A tryptophan on one strand of the target, bacterial small ribosomal subunit protein uS11, marks the site this nanobody covers, with hydrophobic strand residues and helix lysines nearby. Nothing here is measured in a lab: a prediction model supplies the structures, and its assessment of each interface decides the outcome.

Target sequence: MTDKAQKSKLGKVYISASFNNTLVTVTNDKGDAISWGSSGSVGFKGTRKSTPFAATTAVEKVIKKAKENGVEEVEIYVKGPGPGRDAALRAIRASGVRISQIADVTPMPHNGPRPKKKRRV

Starting nanobody: QWQLVESGGGLVQAGGSLRLSCTASGFTFSKALMGWYRQTAGNEREWVAFISNIGDTEYADSVKGRFTISRDNAKNTVYLQMNSLKPEDTAVYYCAAIVMRNDVNNQYWGQGTPVTVSS

In silico complex, binder last:
Amino acid sequence: MTDKAQKSKLGKVYISASFNNTLVTVTNDKGDAISWGSSGSVGFKGTRKSTPFAATTAVEKVIKKAKENGVEEVEIYVKGPGPGRDAALRAIRASGVRISQIADVTPMPHNGPRPKKKRRV
Amino acid sequence: QWQLVESGGGLVQAGGSLRLSCTASGFTFSKALMGWYRQTAGNEREWVAFISNIGDTEYADSVKGRFTISRDNAKNTVYLQMNSLKPEDTAVYYCAAIVMRNDVNNQYWGQGTPVTVSS
């Protein structure tokens, strides 16, 4: 009963696609981690960690575990412009889970909280 | 605001053991995914181990069976027990926190604690 993350048909998928790595995490609707993986955690090293293939492999591992934990539908939050971004999204589509939402949460580059950029500090 | 402070690094002979600690503040530790990375001079950071907010663990192949990650949510602390150390384990070890609720991943890093394994 205390076997950790509550099973949920709805999961949230977080993709962080940096230049050097693609990190994928799935949580239940309460934010408890169900599965995670990265290009490095599936055996890629050096510059190979930033390839679309490495990102695909990481997603396949992560989504397989999420499905074993009952996930059937996901909301996706994707961050960053890295080369694994589109490959990760494509791998999720290919996995058979239903995708209810995709949101790009990439932080906006800026010099601070001044959106007009009238001065540089 | 947030802070990650590593400790426990040092010099150890091959075959020896060290226990690293990382104490966190400024975010909800019991909801964070915690990890350890390491970096040698001139190379990218290498993932070592990860522990989810509910205690599931995963390890890099190079450390499986020798390293154990654990956490104590009451003390806001994650640990890395490193046994059977090899010279190849020499690196600066970094604690990392991944918090999805704040949309900030891989950006919470500690200052690093150096580990040297001599032969």

Numbering is sequential along each chain, without an antibody scheme. Each trial modifies the template, meaning the best design so far, and every replacement is in the binder.

## Trial 1: positions 50 and 54

Phe50His and Ile54Trp both fall in CDR2. Phe50 rests against target Trp36, while Ile54 has no stable partner. Predicted binding is improved, and both replacements enter the template. The binder shifts, His50 stays on Trp36, and Trp54 reaches target Ala5, Gln6, Asn28, Asp32 and Ile34. Binder Asn53, Ile98 and Asp103 also gain contacts. The broader interface may explain the gain, though neither replacement is tested alone.

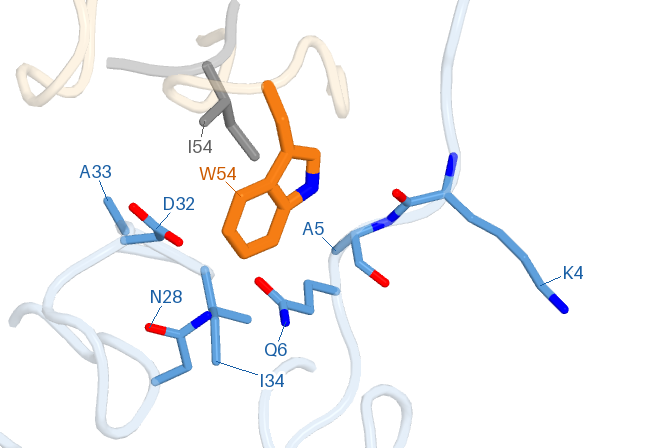
Ile54Trp, with the old side chain gray, the new one orange, and target residues including Gln6, Asn28, Asp32 and Ile34 blue. Here and below, any dashes link polar atoms that lie close in one sampled model; the text goes by what most predictions agree on, which may be fewer bonds.

## Trial 2: positions 98 and 105

Ile98Gln and Asn105Asp alter CDR3. Ile98 touches target Leu23 and Trp36; Asn105 hydrogen-bonds to target Ser16, Thr25 and the backbone of Tyr14 and Leu23. Computed binding goes down sharply. No reliable pose emerges, plausibly because glutamine makes a hydrophobic contact polar, or because aspartate lacks asparagine's hydrogen-bond donor.

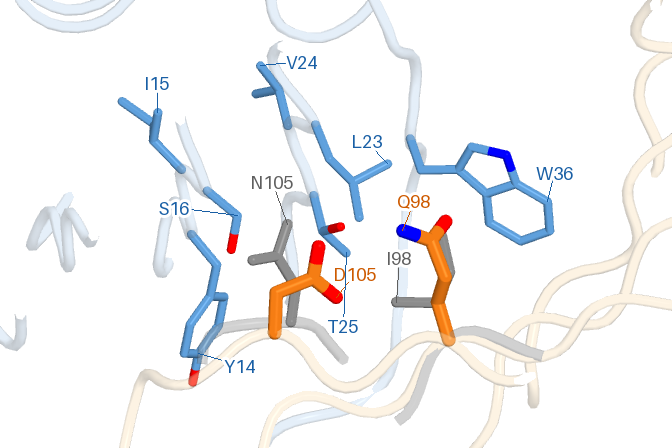
Asn105Asp and Ile98Gln laid onto the template's pose, near target Tyr14, Ser16, Leu23, Thr25 and Trp36.

## Trial 3: position 53

Asn53Ala removes a CDR2 amide that hydrogen-bonds to target Asp32 and the Ala33 backbone. The replacement is favored by the calculation and carried forward. Ala53 nestles against both residues and forms a backbone-to-backbone hydrogen bond with Ala33, as binder Lys31 now does too. The smaller side chain probably lets the main chains approach more closely.

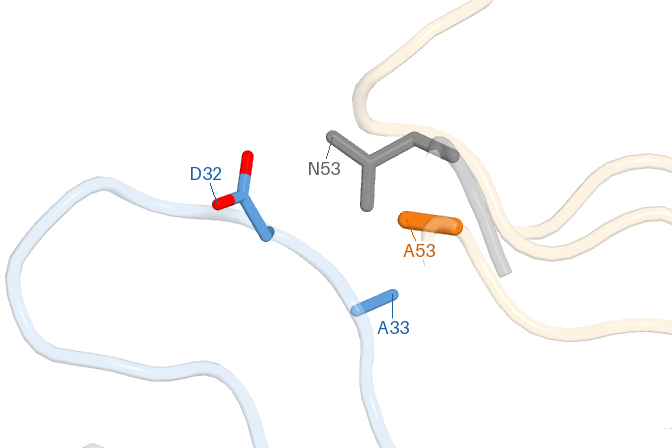
Asn53Ala beside target Asp32 and Ala33.

## Trial 4: positions 54 and 98

Trp54Gln comes with Ile98Ser. Trp54 covers target Gln6, Asn28, Asp32, Ile34 and Asn69, and Ile98 meets target Leu23, Thr25 and Trp36. Predicted affinity decreases greatly, and the binder cannot be placed with confidence. As in trial 2, a polar residue at 98 is a suspect, but the effects cannot be separated.

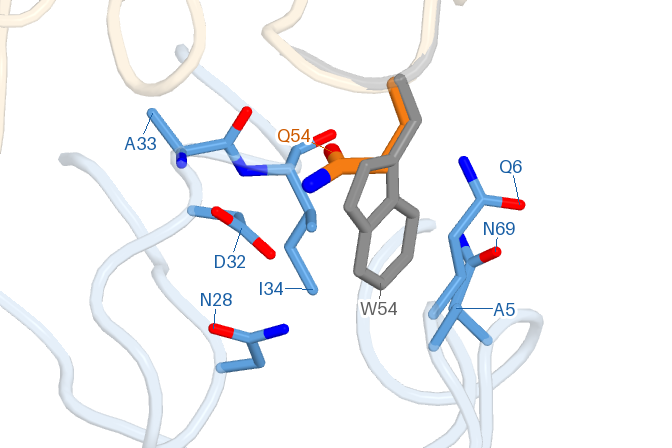
Trp54Gln laid onto the template's pose, near target Gln6, Asn28, Asp32, Ile34 and Asn69.

## Trial 5: positions 52, 53 and 103

This trial combines Ser52Asp, Ala53Ile and Asp103Pro. Ser52 touches target Ile34, Ala53 adjoins target Asp32 and Ala33, and Asp103 in CDR3 meets target Tyr77. The set is computed to be strongly unfavorable. No dependable pose remains to explain why; repulsion from Asp32, crowding at 53 and a proline-distorted loop are all possible.

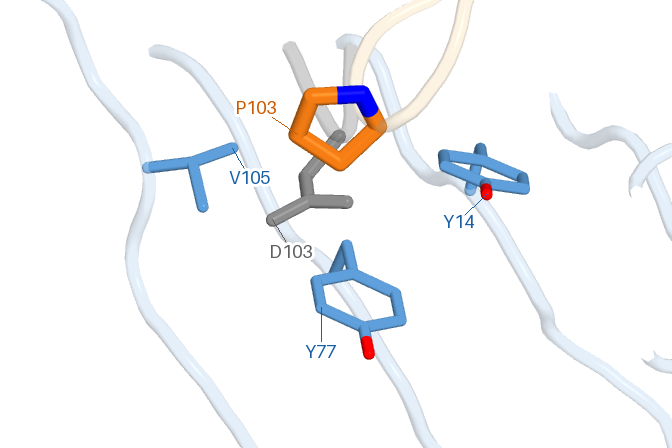
Asp103Pro with target Tyr14, Tyr77 and Val105.

## Trial 6: position 56

Asp56Asn neutralizes the CDR2 residue that forms a salt bridge with target Lys65. Predicted binding is much reduced. Asn56 only grazes the lysine, and binder Tyr37 loses contact with target Trp36. Since aspartate and asparagine are nearly the same size, the missing charge is the likely cause.

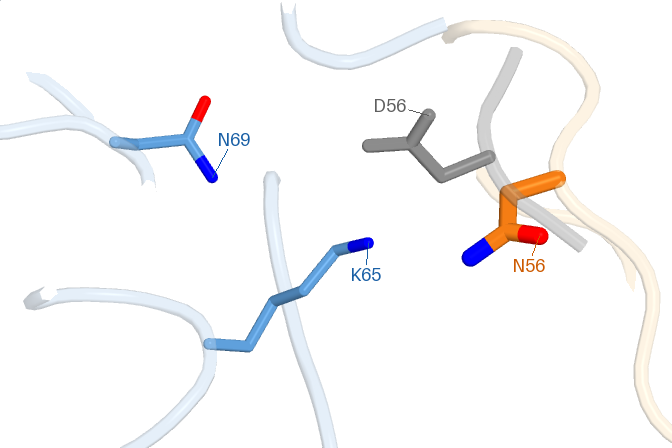
Asp56Asn near target Lys65 and Asn69.

## Trial 7: positions 54, 56 and 105

Trp54Ser, Asp56Glu and Asn105His change, respectively, the contact around target Ile34, the bridge to Lys65 and the hydrogen bonds around Ser16. The calculation strongly disfavors the combination and settles on no pose. Glutamate keeps the charge, so its extra length, the lost tryptophan surface or a poorly fitting histidine ring may be responsible.

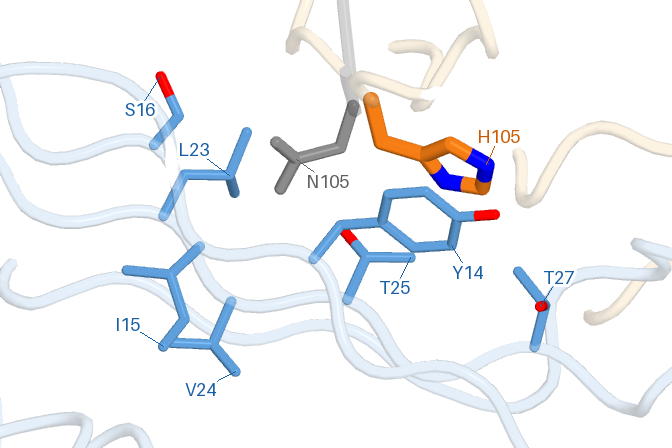
Asn105His among target Tyr14, Ser16, Leu23 and Thr25.

## Trial 8: positions 33, 54 and 103

Leu33Val, Trp54Ile and Asp103Tyr span all three CDRs. Leu33 lies against target Ala33, Ser35 and Trp36, Trp54 covers the patch around target Ile34, and Asp103 touches target Tyr77. Computed binding goes up, making this the new template. Val33 keeps Ala33 and Trp36, Ile54 retains only Ile34, and Tyr103 reaches target Val105 as well as Tyr77. Added aromatic packing may outweigh the lost contacts, although the credit belongs to the set.

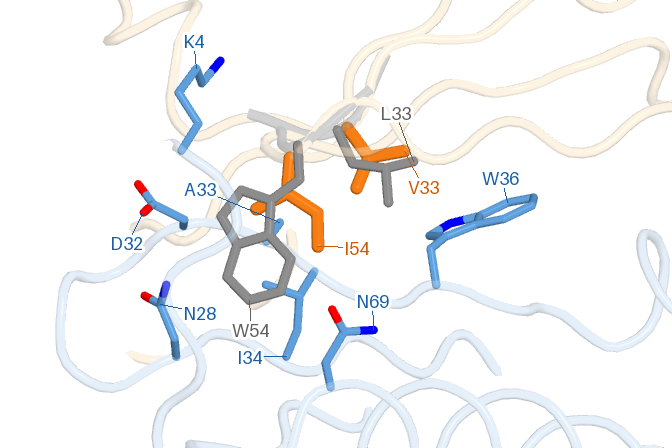
Trp54Ile and Leu33Val with target Asn28, Asp32, Ala33, Ile34 and Trp36.

## Trial 9: positions 53, 54 and 103

Ala53Phe and Ile54Leu sit along target Asp32 to Ile34, while Tyr103Val removes the ring lying on target Tyr77 and Val105. A large decrease in predicted affinity follows, and the pose becomes uncertain. Phenylalanine may force the paired backbones apart, and valine may be too short to stand in for tyrosine.

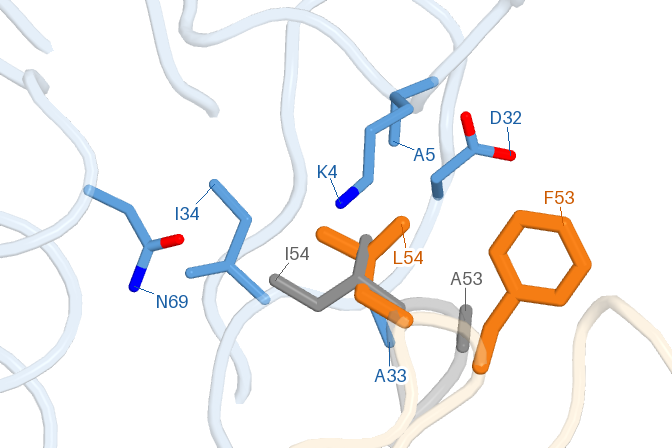
Ala53Phe and Ile54Leu near target Asp32, Ala33 and Ile34.

## Trial 10: positions 56, 103 and 105

Asp56Arg, Tyr103Met and Asn105Leu replace the partners of target Lys65, of Tyr77 and Val105, and of the strands around Ser16. Predicted binding is severely reduced, with no trustworthy placement. Arginine would face a like charge, and leucine cannot make side-chain hydrogen bonds; either could account for the loss.

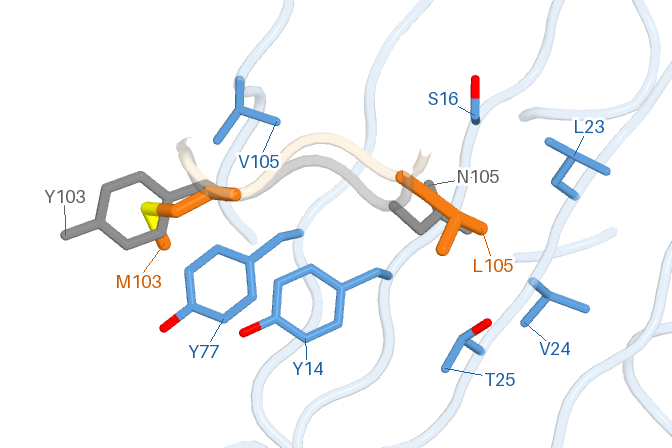
Asn105Leu and Tyr103Met with target Tyr14, Ser16, Thr25, Tyr77 and Val105.

## Trial 11: positions 31, 53 and 54

Lys31Ile in CDR1 accompanies Ala53Leu and Ile54Leu. Lys31 forms a salt bridge with target Asp32 and a hydrogen bond to the target's Lys30 backbone; the other two line target Asp32 to Ile34. The variant is heavily disfavored by the calculation, and its pose is unresolved. Lost charge pairing or bulk at 53 may be the cause.

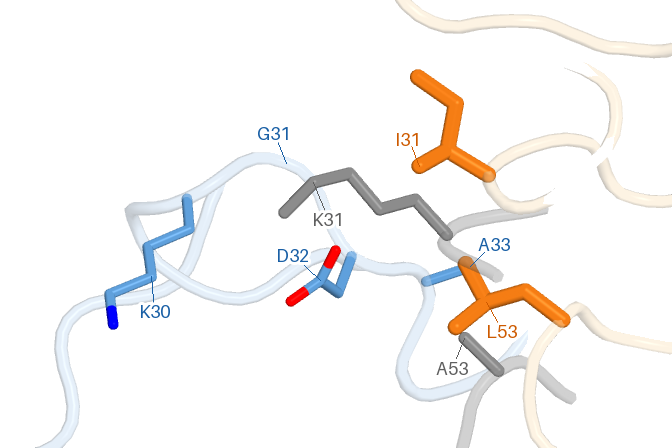
Lys31Ile and Ala53Leu beside target Lys30, Gly31, Asp32 and Ala33.

## Trial 12: positions 52, 53 and 54

Ser52Leu, Ala53Thr and Ile54Asn rework the CDR2 stretch facing target Asp32 to Ile34. Predicted binding is essentially unchanged, and the template stays. Leu52 adds contact with target Ser35, Thr53 hydrogen-bonds to the target's Ala33 backbone, and Asn54 has no lasting partner. Binder Lys31 and Asn105 give up some contacts, so gains and losses may cancel.

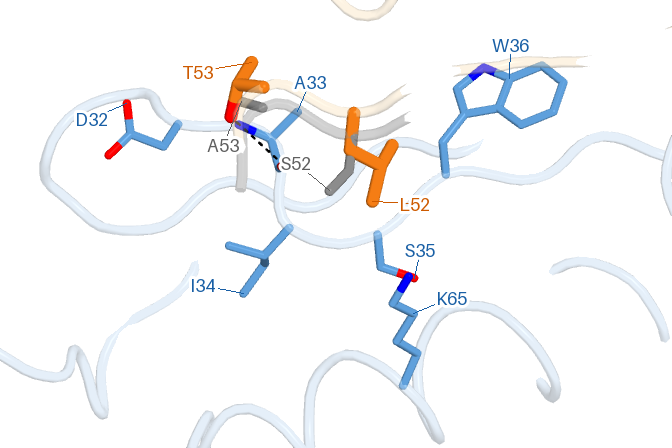
Ala53Thr and Ser52Leu along target Asp32, Ala33, Ile34 and Ser35.

## Trial 13: positions 54 and 106

Ile54Met changes a contact with target Ile34, and Asn106Glu changes a CDR3 residue with no regular target contact. Computed binding goes down. Met54 still touches Ile34, Glu106 remains unengaged, and binder Asn105 even gains hydrogen bonding to target Ser16. The contacts do not explain the decline.

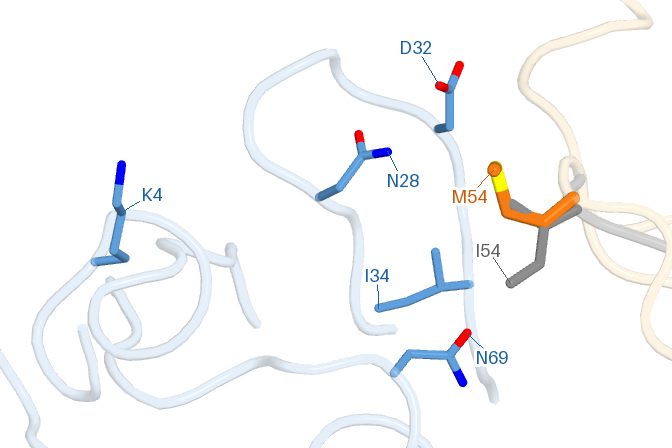
Ile54Met near target Asn28, Asp32, Ile34 and Asn69.

## Trial 14: positions 52 and 108

Ser52Ala and Tyr108Phe each remove a hydroxyl. Ser52 touches target Ile34, while Tyr108 in CDR3 has no consistent target partner. The pair is computed to be unfavorable. Ala52 keeps its contact and binder Ile54 gains a backbone hydrogen bond with target Ala33, leaving the reason unclear.

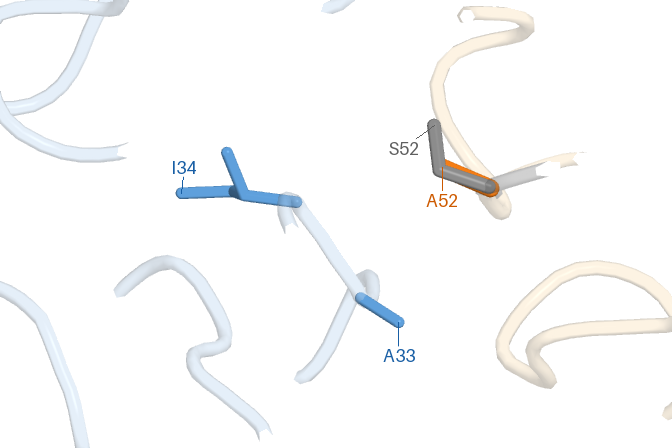
Ser52Ala beside target Ala33 and Ile34.

## Trial 15: position 52

Ser52Arg puts a long, positive side chain where serine meets target Ile34. Predicted affinity decreases steeply, and no convincing pose is found. Leucine is accommodated here in trial 12, so arginine's greater reach, or its charge near target Lys65, is a likelier cause than bulk alone.

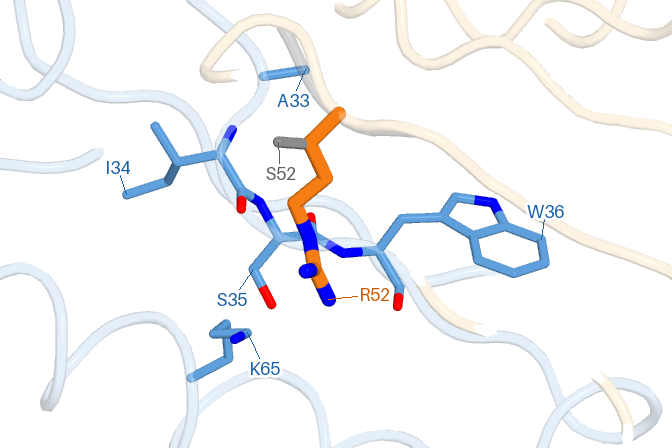
Ser52Arg laid onto the template's pose, near target Ile34, Ser35, Trp36 and Lys65.

## Trial 16: positions 54 and 100

Ile54Asn is paired with Met100Ile. Ile54 contacts target Ile34, and Met100 in CDR3 lies across target Tyr14, Thr25 and Thr27. Predicted binding is reduced. Asn54 keeps Ile34 and hydrogen-bonds to target Asn69, while Ile100 no longer reaches Thr27. The shorter, branched residue may cover the strands less well, though its effect is not isolated.

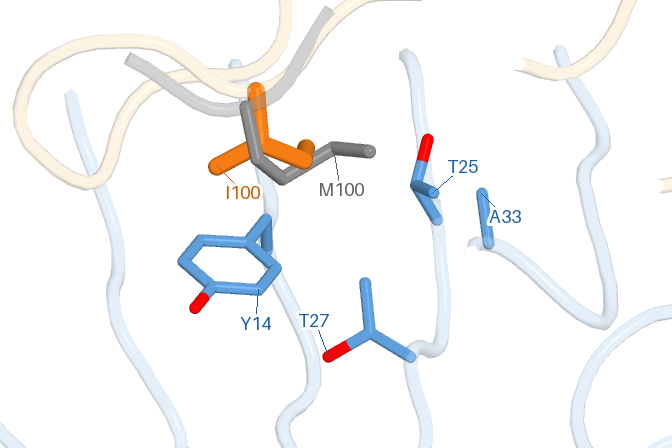
Met100Ile with target Tyr14, Thr25 and Thr27.

## The design and its site

The best design is the template from trial 8, with predicted binding greatly improved over the start. It carries Leu33Val, Phe50His, Asn53Ala and Asp103Tyr, and position 54 is back to isoleucine.

Final sequence: QWQLVESGGGLVQAGGSLRLSCTASGFTFSKAVMGWYRQTAGNEREWVAHISAIGDTEYADSVKGRFTISRDNAKNTVYLQMNSLKPEDTAVYYCAAIVMRNYVNNQYWGQGTPVTVSS

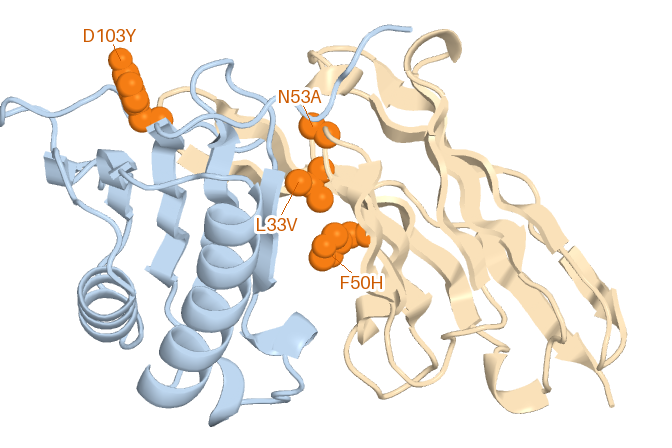
The whole final complex, with the target pale blue, the binder pale orange and side chains that differ from the start as orange spheres.

The predictions favor a binder that surrounds target Trp36 with hydrophobic and aromatic side chains, here Val33, Tyr37, Trp47, His50 and Ile98. Along the target's strands, the preferred CDR3 has a long, flexible Met100, an aromatic Tyr103 and an Asn105 amide that both donates and accepts hydrogen bonds, although this evidence comes from combined replacements.

The clearest predicted preferences, from single replacements, are a negative charge at 56 facing target Lys65, a small residue at 53 against the target's Ala33 backbone, and no arginine at 52. Binder Lys31, Glu44 and Glu58 add modelled salt bridges to target Asp32, Lys49 and Lys61, respectively, and position 54 accommodates isoleucine or tryptophan. The calculation disfavors neutralizing 56, along with combinations that put a large hydrophobic residue at 53, make 98 polar or give up the amide at 105.